Side-chain swaps in a minibinder against bacterial acylphosphatase

The starting design is an 83-residue minibinder that meets its target, a bacterial acylphosphatase, with an acidic loop and its first and third helices.

Target sequence: MPIARFHIEGRVQGVGFRAATRAAAMRIGLVGYAMNRADGSVEVLACGSEAALAELHDWLTIGPALAQVDRVCVSEAPDAVVSNANFEIHRGRDS

Starting design: DEDGRRWRAVGDDYDVDPIEAALDRVARTLPRARARRRWRRFARRTFRQLRAALRDAESEEEAERRIVALVEESNAYAERLSR

Backbone model:
């Protein structure tokens, strides 16, 4: 199954963005994770059909109302490993 | 602490300072003056409830539950007002 990695820039940390992303991914039928990065961005890895990944991409360009998404970059991640049956929120490092 | 708050932030998903900034920003995205006026009233109440959760909750888990509910309510209301 296809795997995509998304890099989301904007005012996207501290406002419930990862939780909203998880809800969207589950509604669409994707597994993977969302993780805060130290530079203020969010990384999303998602596995599912091409149509489901495109739907998630479209949703991420907007995000929840309290987030301000400035940019979404997407790349294929064919060698990534998705080891869970759901969509998780990964905690960032202590910084 | 210095502000009487028992909690400064709740996890890395929810931080009151970014949430308060987002509440102010959303008003500028709404399409009609009536929607913006309703949102500002809602946002003022929500500001008070966010700070109350940080001041008064007896555990981090309670503070988080209260803040999560406020964020979800805010997202839903902003979506309704955007029409």
């Amino acid at each position: 199954m296809p795997i995509a990695r998304f890099h989301i820039e904007g005012r996207v940390q501290g406002v419930g963005f990862r939780a909203a992303t998880r809800a969207a991914a589950m509604r669409i039928g994707l597994v993977g994770y969302a993780m805060n990065r130290a530079d203020g961005s969010v990384e999303v890895l998602a596995c599912g059909s091409e149509a489901a990944l495109a739907e998630l991409h479209d949703w991420l360009t907007i995000g929840p109302a309290l987030a301000q998404v400035d940019r979404v970059c997407v790349s294929e991640a064919p060698d990534a490993v998705v080891s869970n049956a759901n969509f998780e929120i990964h905690r960032g490092r202590d910084s | 602490d210095e502000d009487g708050r028992r909690w400064r932030a709740v996890g890395d998903d929810y931080d009151v300072d970014p949430i308060e900034a987002a509440l102010d920003r959303v008003a500028r995205t709404l399409p009609r003056a009536r929607a913006r006026r309703r949102w500002r009233r809602f946002a003022r109440r929500t500001f008070r409830q966010l700070r109350a959760a940080l001041r008064d909750a007896e555990s981090e888990e309670e503070a988080e539950r209260r803040i999560v509910a406020l964020v979800e309510e805010s997202n839903a209301y902003a979506e309704r007002l955007s029409r």

Residues belong to the binder unless marked as the target's. In the loop, Asp12 and Asp13 form salt bridges with target Arg18. The backbones of Asp13 and Asp15 hydrogen-bond to the target's Gly14-Val15-Gly16 backbone, and Tyr14 and nearby Ile19 rest against that segment. From the helices, Ala22, Val71 and Ser74 surround target Leu66, while Arg25 and Asn75 bond to the backbone of its loop.

All structures and effects on binding are computed estimates, plausible but unmeasured. Each trial modifies the current lead, initially the starting design.

Trial 1. Computed for tyrosine in place of Asp13: much weaker binding. The ring lies against target Gly14, giving up the salt bridge to target Arg18 and the backbone bonds to target Val15 and Gly16. Asp15 also loses its backbone bond, which suggests that the swap unseats the surrounding loop.

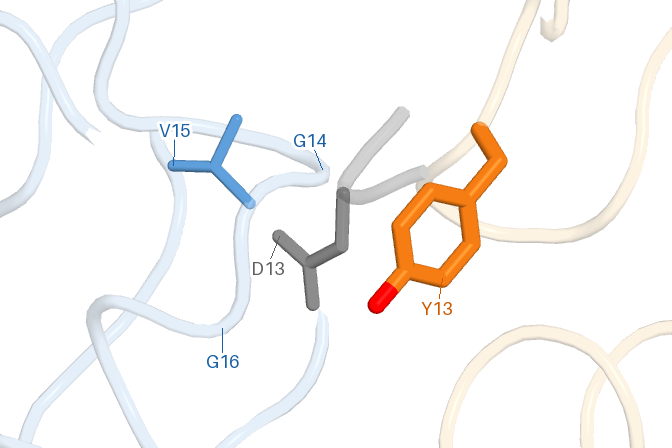
Tyrosine (orange) in place of Asp13 (gray, overlaid on the new pose), with target Gly14, Val15 and Gly16 in blue. Dashes in these pictures mark polar contacts in a single prediction; the discussion ignores those that don't recur across predictions.

Trial 2. Aspartate in place of Gly11 probably makes a much worse binder, according to the prediction. Glycine has no stable contact, whereas aspartate forms a salt bridge with target Arg91. However, Ile19 leaves target Val15 and Ser74 leaves target Leu66, and the new charge pair apparently does not make up for this lost packing.

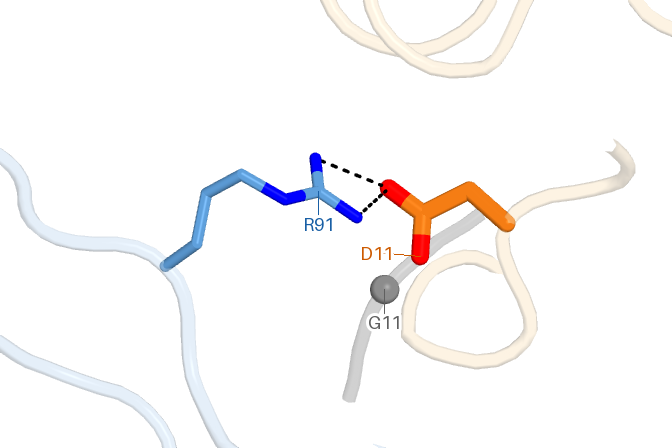
Aspartate in place of Gly11 beside target Arg91, with the earlier binder overlaid on the new pose.

Trial 3. Introduced into this binder, lysine in place of Phe47 is a predicted improvement. Neither residue holds a target contact from this position in the second helix. Val26 newly packs against target Leu66, so the effect may be indirect, but the contacts do not show how it arises. This variant becomes the current lead.

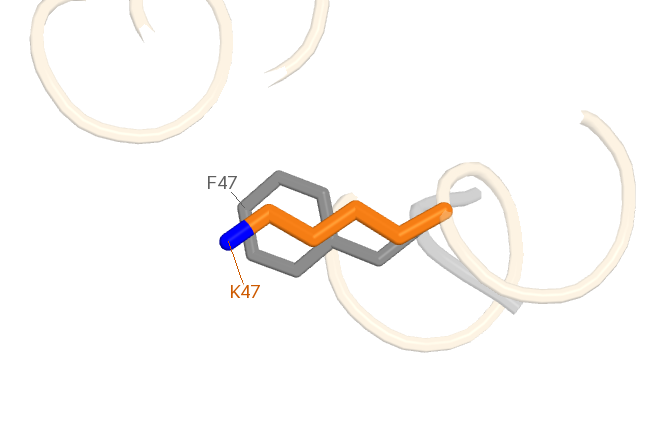
Lysine in place of Phe47, with no target residue near enough to show.

Trial 4. When valine is introduced in place of Asn75, modelled binding is greatly weakened. The asparagine, in the third helix, hydrogen-bonds to the backbone of target Ala65 and Leu66. Valine touches target Ala65 but has no polar side-chain group to continue that bonding, a likely cause of the decline. Val26 also loses its contact with target Leu66.

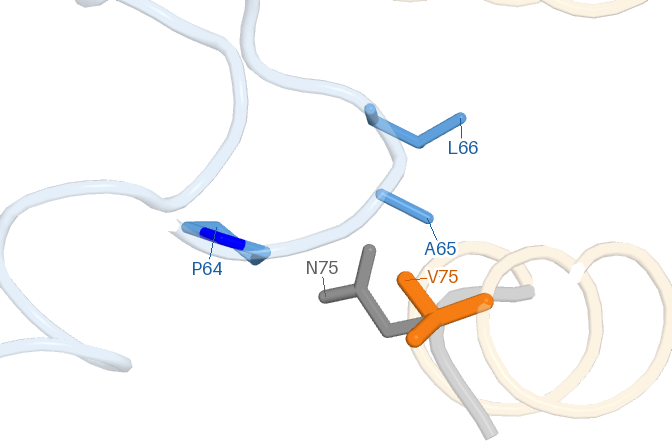
Valine in place of Asn75, with target Pro64, Ala65 and Leu66.

Trial 5. According to the prediction, the variant with glutamine in place of Asp13 and tryptophan in place of Ala22 binds far worse than the current lead. No reliable placement on the target emerges. Glutamine removes the charge that pairs with target Arg18, and tryptophan may crowd target Leu66, but their effects cannot be separated.

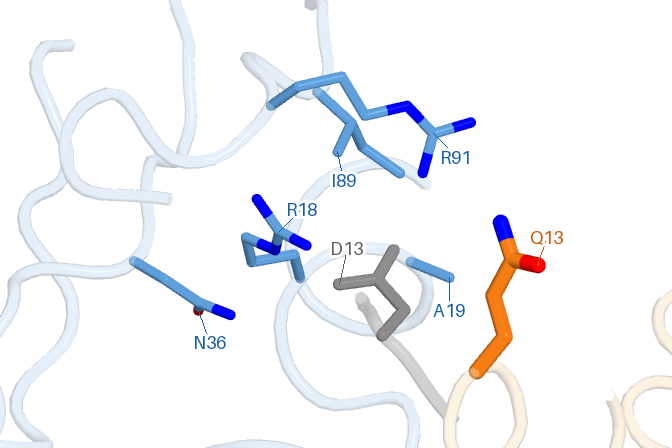
Glutamine in place of Asp13, overlaid on the earlier pose, with target Arg18, Ala19, Asn36, Ile89 and Arg91.

Trial 6. We estimate computationally that tyrosine in place of Asp13, with glutamine in place of Arg25, sharply diminishes binding. The binder shifts, and Tyr13 keeps none of the aspartate's contacts. Gln25 only grazes target Arg11 and Gln68, whereas arginine bonds to target Leu66 and Gln68. Gains elsewhere, including a salt bridge from Glu64 to target Arg91, do not appear to compensate.

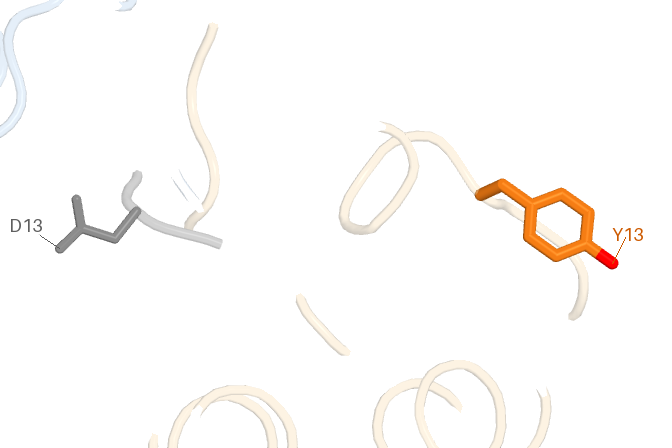
Tyrosine in place of Asp13, with the earlier binder overlaid on the new pose and no target residue in range.

Trial 7. Computed for serine in place of Asp15 and valine in place of Ile19: much weaker binding. Position 15 loses its backbone bond to target Gly14. The shorter valine merely brushes that glycine and lacks isoleucine's packing against target Val15. Both swaps loosen the hold on the same target loop, and either could be responsible.

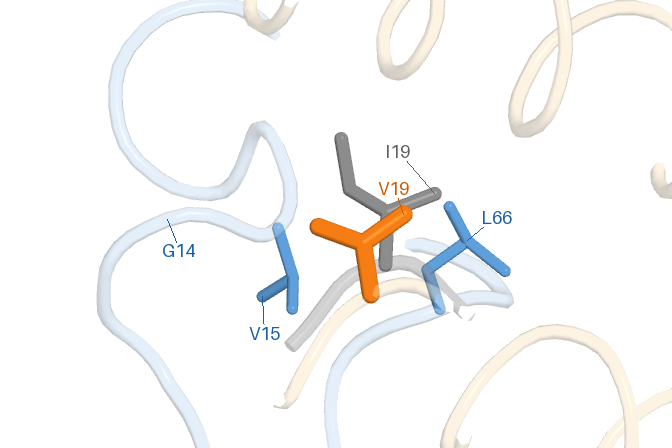
Valine in place of Ile19, with target Gly14, Val15 and Leu66.

Trial 8. Tryptophan in place of Tyr14, with phenylalanine in place of Leu23, is expected to give a much worse binder. Trp14 keeps contact with target Gly16 and adds target Gly14, while Phe23 stays against target Leu66. Yet Asp13 and Asp15 lose their backbone bonds to the target. One or both larger rings may prevent the close approach that those bonds require.

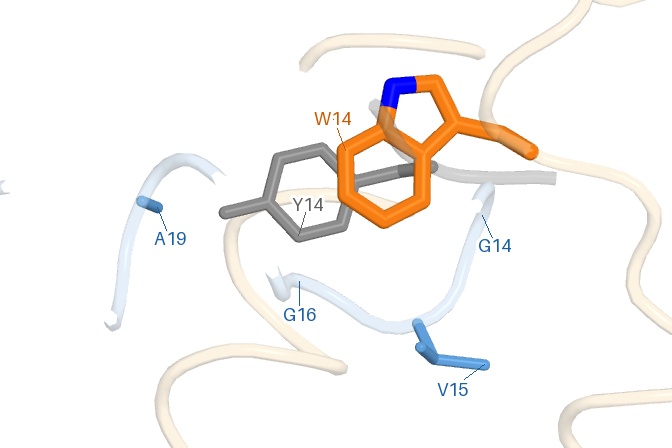
Tryptophan in place of Tyr14, with target Gly14, Val15, Gly16 and Ala19.

Trial 9. Introduced into the first helix, leucine in place of Arg25 is a predicted setback. Leucine removes a positive charge close to target Arg11, which might seem helpful, but it scarcely reaches the target. Arginine's hydrogen bonds to target Gln68 and the target Leu66 backbone are lost, and they plausibly outweigh any repulsion.

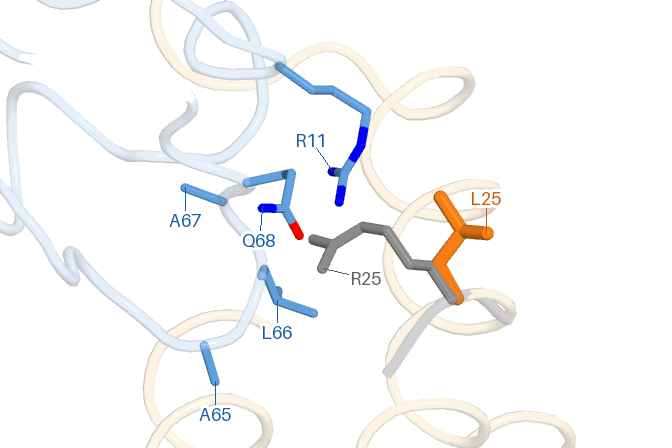
Leucine in place of Arg25, with target Arg11 and the target segment Ala65 to Gln68.

Trial 10. When tyrosine is introduced in place of Arg25, computed binding is weakened. The ring is large enough to preserve packing against target Gln68, but it reproduces none of arginine's hydrogen bonds. Filling the space thus seems insufficient here.

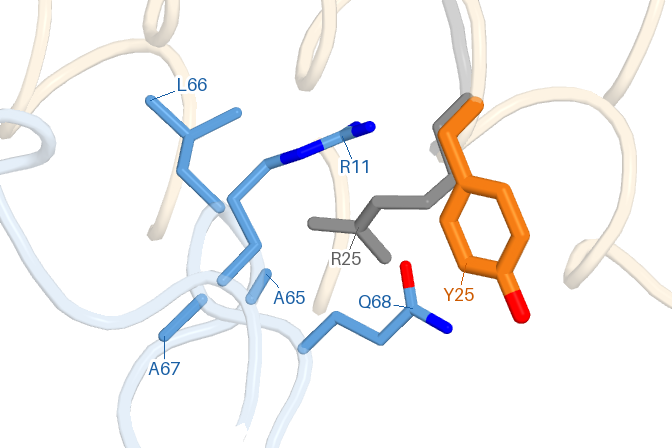
Tyrosine in place of Arg25, with target Arg11, Ala65, Leu66, Ala67 and Gln68.

Trial 11. According to the prediction, the variant with glutamate in place of Asp13 and isoleucine in place of Val71 binds worse than the current lead. Glutamate retains the salt bridge to target Arg18, and Ile71 reaches target Val15 in addition to target Leu66. The binder shifts, however, and the backbone bonds of positions 13 and 15 disappear. Glutamate's extra length may displace the loop, although the isoleucine could also contribute.

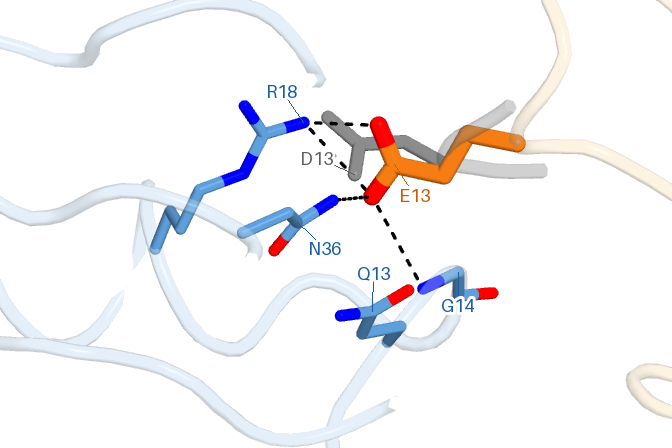
Glutamate in place of Asp13, with target Gln13, Gly14, Arg18 and Asn36 and the earlier binder overlaid on the new pose.

Trial 12. Our calculations estimate that glutamate in place of Asp13, with leucine in place of Ala22, greatly diminishes binding. The complex is too uncertain for new contacts to be assigned. Both swaps enlarge side chains that already touch the target, at its Arg18 and Leu66 respectively, so crowding at either site is possible.

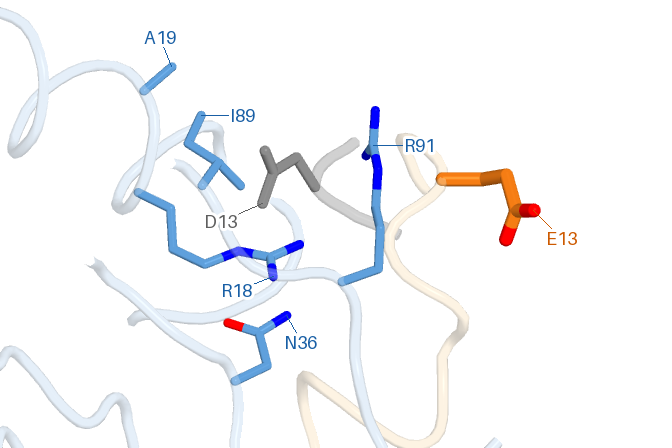
Glutamate in place of Asp13, overlaid on the earlier pose, with target Arg18, Ala19, Asn36, Ile89 and Arg91.

Trial 13. Computed for glycine in place of Glu64 and leucine in place of Asn75: much weaker binding. The variant has no dependable bound arrangement. Glu64 makes no lasting target contact in the current lead, but glycine could destabilize its helix. Leucine, meanwhile, lacks the amide that bonds to target Ala65 and Leu66. This trial alone cannot distinguish the explanations.

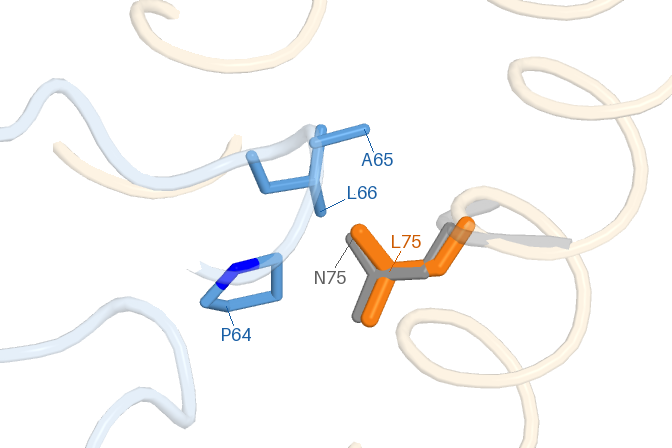
Leucine in place of Asn75, overlaid on the earlier pose, with target Pro64, Ala65 and Leu66.

Trial 14. Leucine in place of Asn75, on its own, is predicted to make a much worse binder. The binder's placement is again unresolved, so this swap does the damage even without Gly64. Together with the valine result, this suggests that the target's exposed backbone needs a hydrogen-bonding partner here.

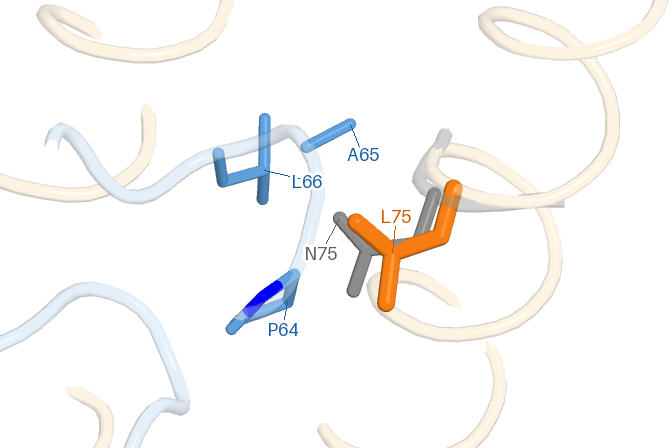
Leucine in place of Asn75, beside target Pro64, Ala65 and Leu66.

Trial 15. Introduced into the loop, asparagine in place of Asp13 is a large setback for predicted binding. Asparagine has nearly the same shape but no charge. It bonds to target Gln13, abandoning target Arg18 and the backbone of target Val15 and Gly16, and Asp15 detaches from target Gly14. The salt bridge therefore probably helps to align the loop for backbone pairing.

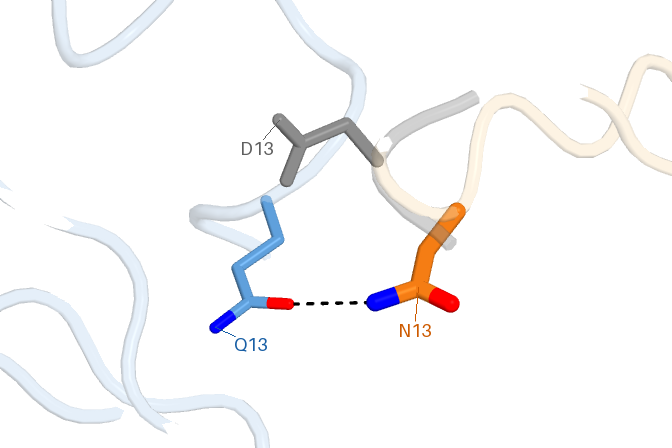
Asparagine in place of Asp13 beside target Gln13, with the earlier binder overlaid on the new pose.

Trial 16. When aspartate in place of Gly11 and asparagine in place of Pro18 are introduced, modelled binding is improved. Proline only skims the target, whereas Asn18 hydrogen-bonds to the backbone of target Gln13 and rests against target Gly14, as Asp15 now does too. Ile19 loses its packing against target Val15, and Arg25 its packing against target Gln68. Asp11 holds no stable contact and is unfavorable alone in trial 2, which points toward Asn18, but no variant isolates that swap. Both pass into the current lead, joining Lys47.

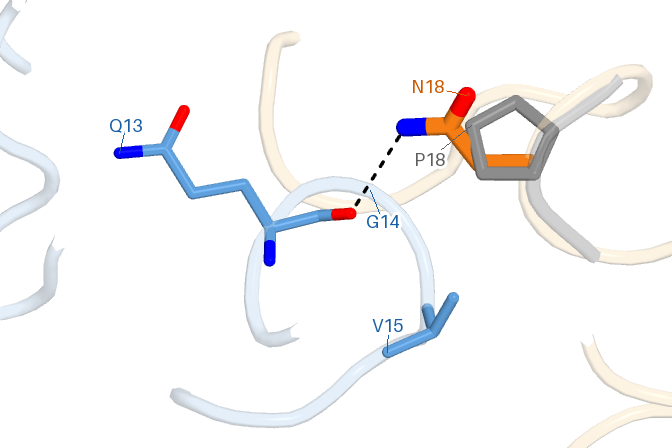
Asparagine in place of Pro18, with target Gln13, Gly14 and Val15.

Trial 17. According to the prediction, the variant with phenylalanine in place of Ile19 binds worse than the current lead. Isoleucine now makes only glancing contacts, while the ring settles against target Leu66, as does Trp39. In exchange, Asp13 loses its backbone bond to target Gly16, and Asp15 its bond to target Gly14. The added bulk seems to lever the loop away.

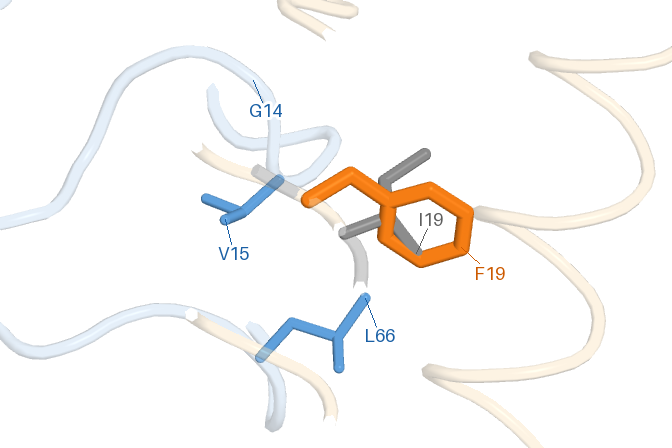
Phenylalanine in place of Ile19, with target Gly14, Val15 and Leu66.

Trial 18. Our calculations estimate that lysine in place of Arg25 diminishes binding. Lysine keeps the positive charge and still lies against target Arg11, but the hydrogen bond to target Gln68 is gone. Leucine and tyrosine lose that bond too, suggesting that arginine's reach and hydrogen-bonding group matter more than charge alone.

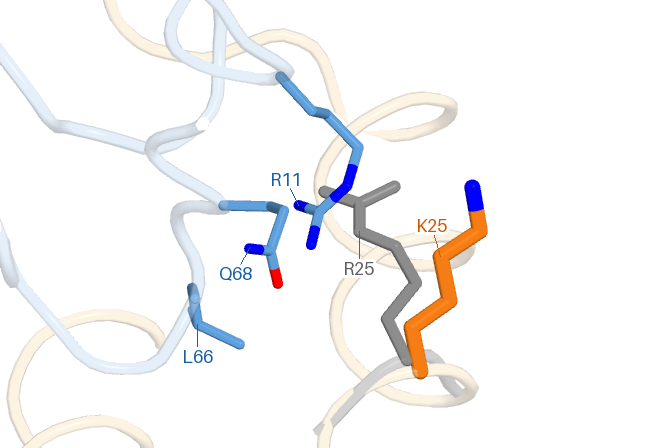
Lysine in place of Arg25, with target Arg11, Leu66 and Gln68.

Trial 19. Computed for glutamate in place of both Tyr14 and Ala22: much weaker binding. Glu22 stays against target Leu66 and adds a salt bridge to target Arg11, while Asp11 pairs with target Arg18. However, Glu14 lacks the ring's contact with target Gly16, and Asn18 releases target Gln13 and Gly14. New charge pairs again appear a poor exchange for close fit, though neither swap is tested alone.

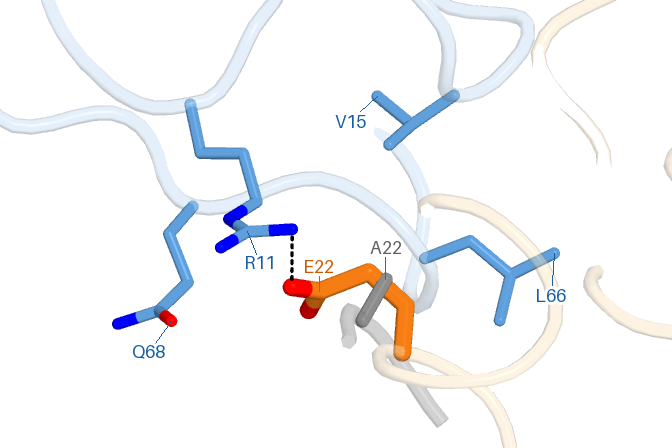
Glutamate in place of Ala22, with target Arg11, Val15, Leu66 and Gln68.

The best design overall comes from trial 16 and carries aspartate in place of Gly11, asparagine in place of Pro18 and lysine in place of Phe47. It is predicted to bind far better than the starting design, and its interface is modelled with confidence.

Final design: DEDGRRWRAVDDDYDVDNIEAALDRVARTLPRARARRRWRRFARRTKRQLRAALRDAESEEEAERRIVALVEESNAYAERLSR

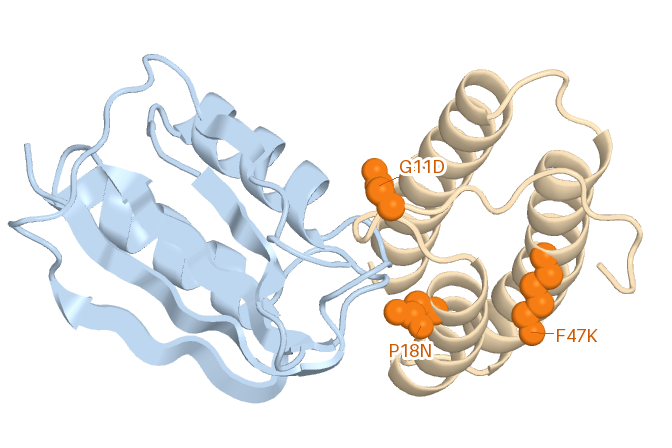
The final complex, with the target pale blue, the binder pale orange and the side chains that differ from the start as orange spheres.

The predictions favor a binder that hydrogen-bonds to the backbone of the target's loops. Along target Gln13 to Gly16, these bonds come from the backbones of Asp12, Asp13 and Asp15 and from the amide of Asn18. Position 13 appears to need a short, negatively charged side chain facing target Arg18, since every variant that replaces the aspartate fares worse. Tyr14 and Ile19 are best retained beside it, although most evidence for them comes from paired swaps.

Around target Leu66, the favored surface consists of small or aliphatic side chains: Ala22, Leu23, Val26, Val71 and Ser74. At its edges, the predictions prefer asparagine at position 75, bonding to the target's Ala65 and Leu66 backbone, and arginine at position 25, reaching target Gln68. Away from the interface they prefer lysine to phenylalanine at position 47, for reasons that remain unclear. They disfavor hydrophobic replacements for Asn75 or Arg25, and any added bulk or salt bridge that comes at the cost of the backbone hydrogen bonds or the existing packing.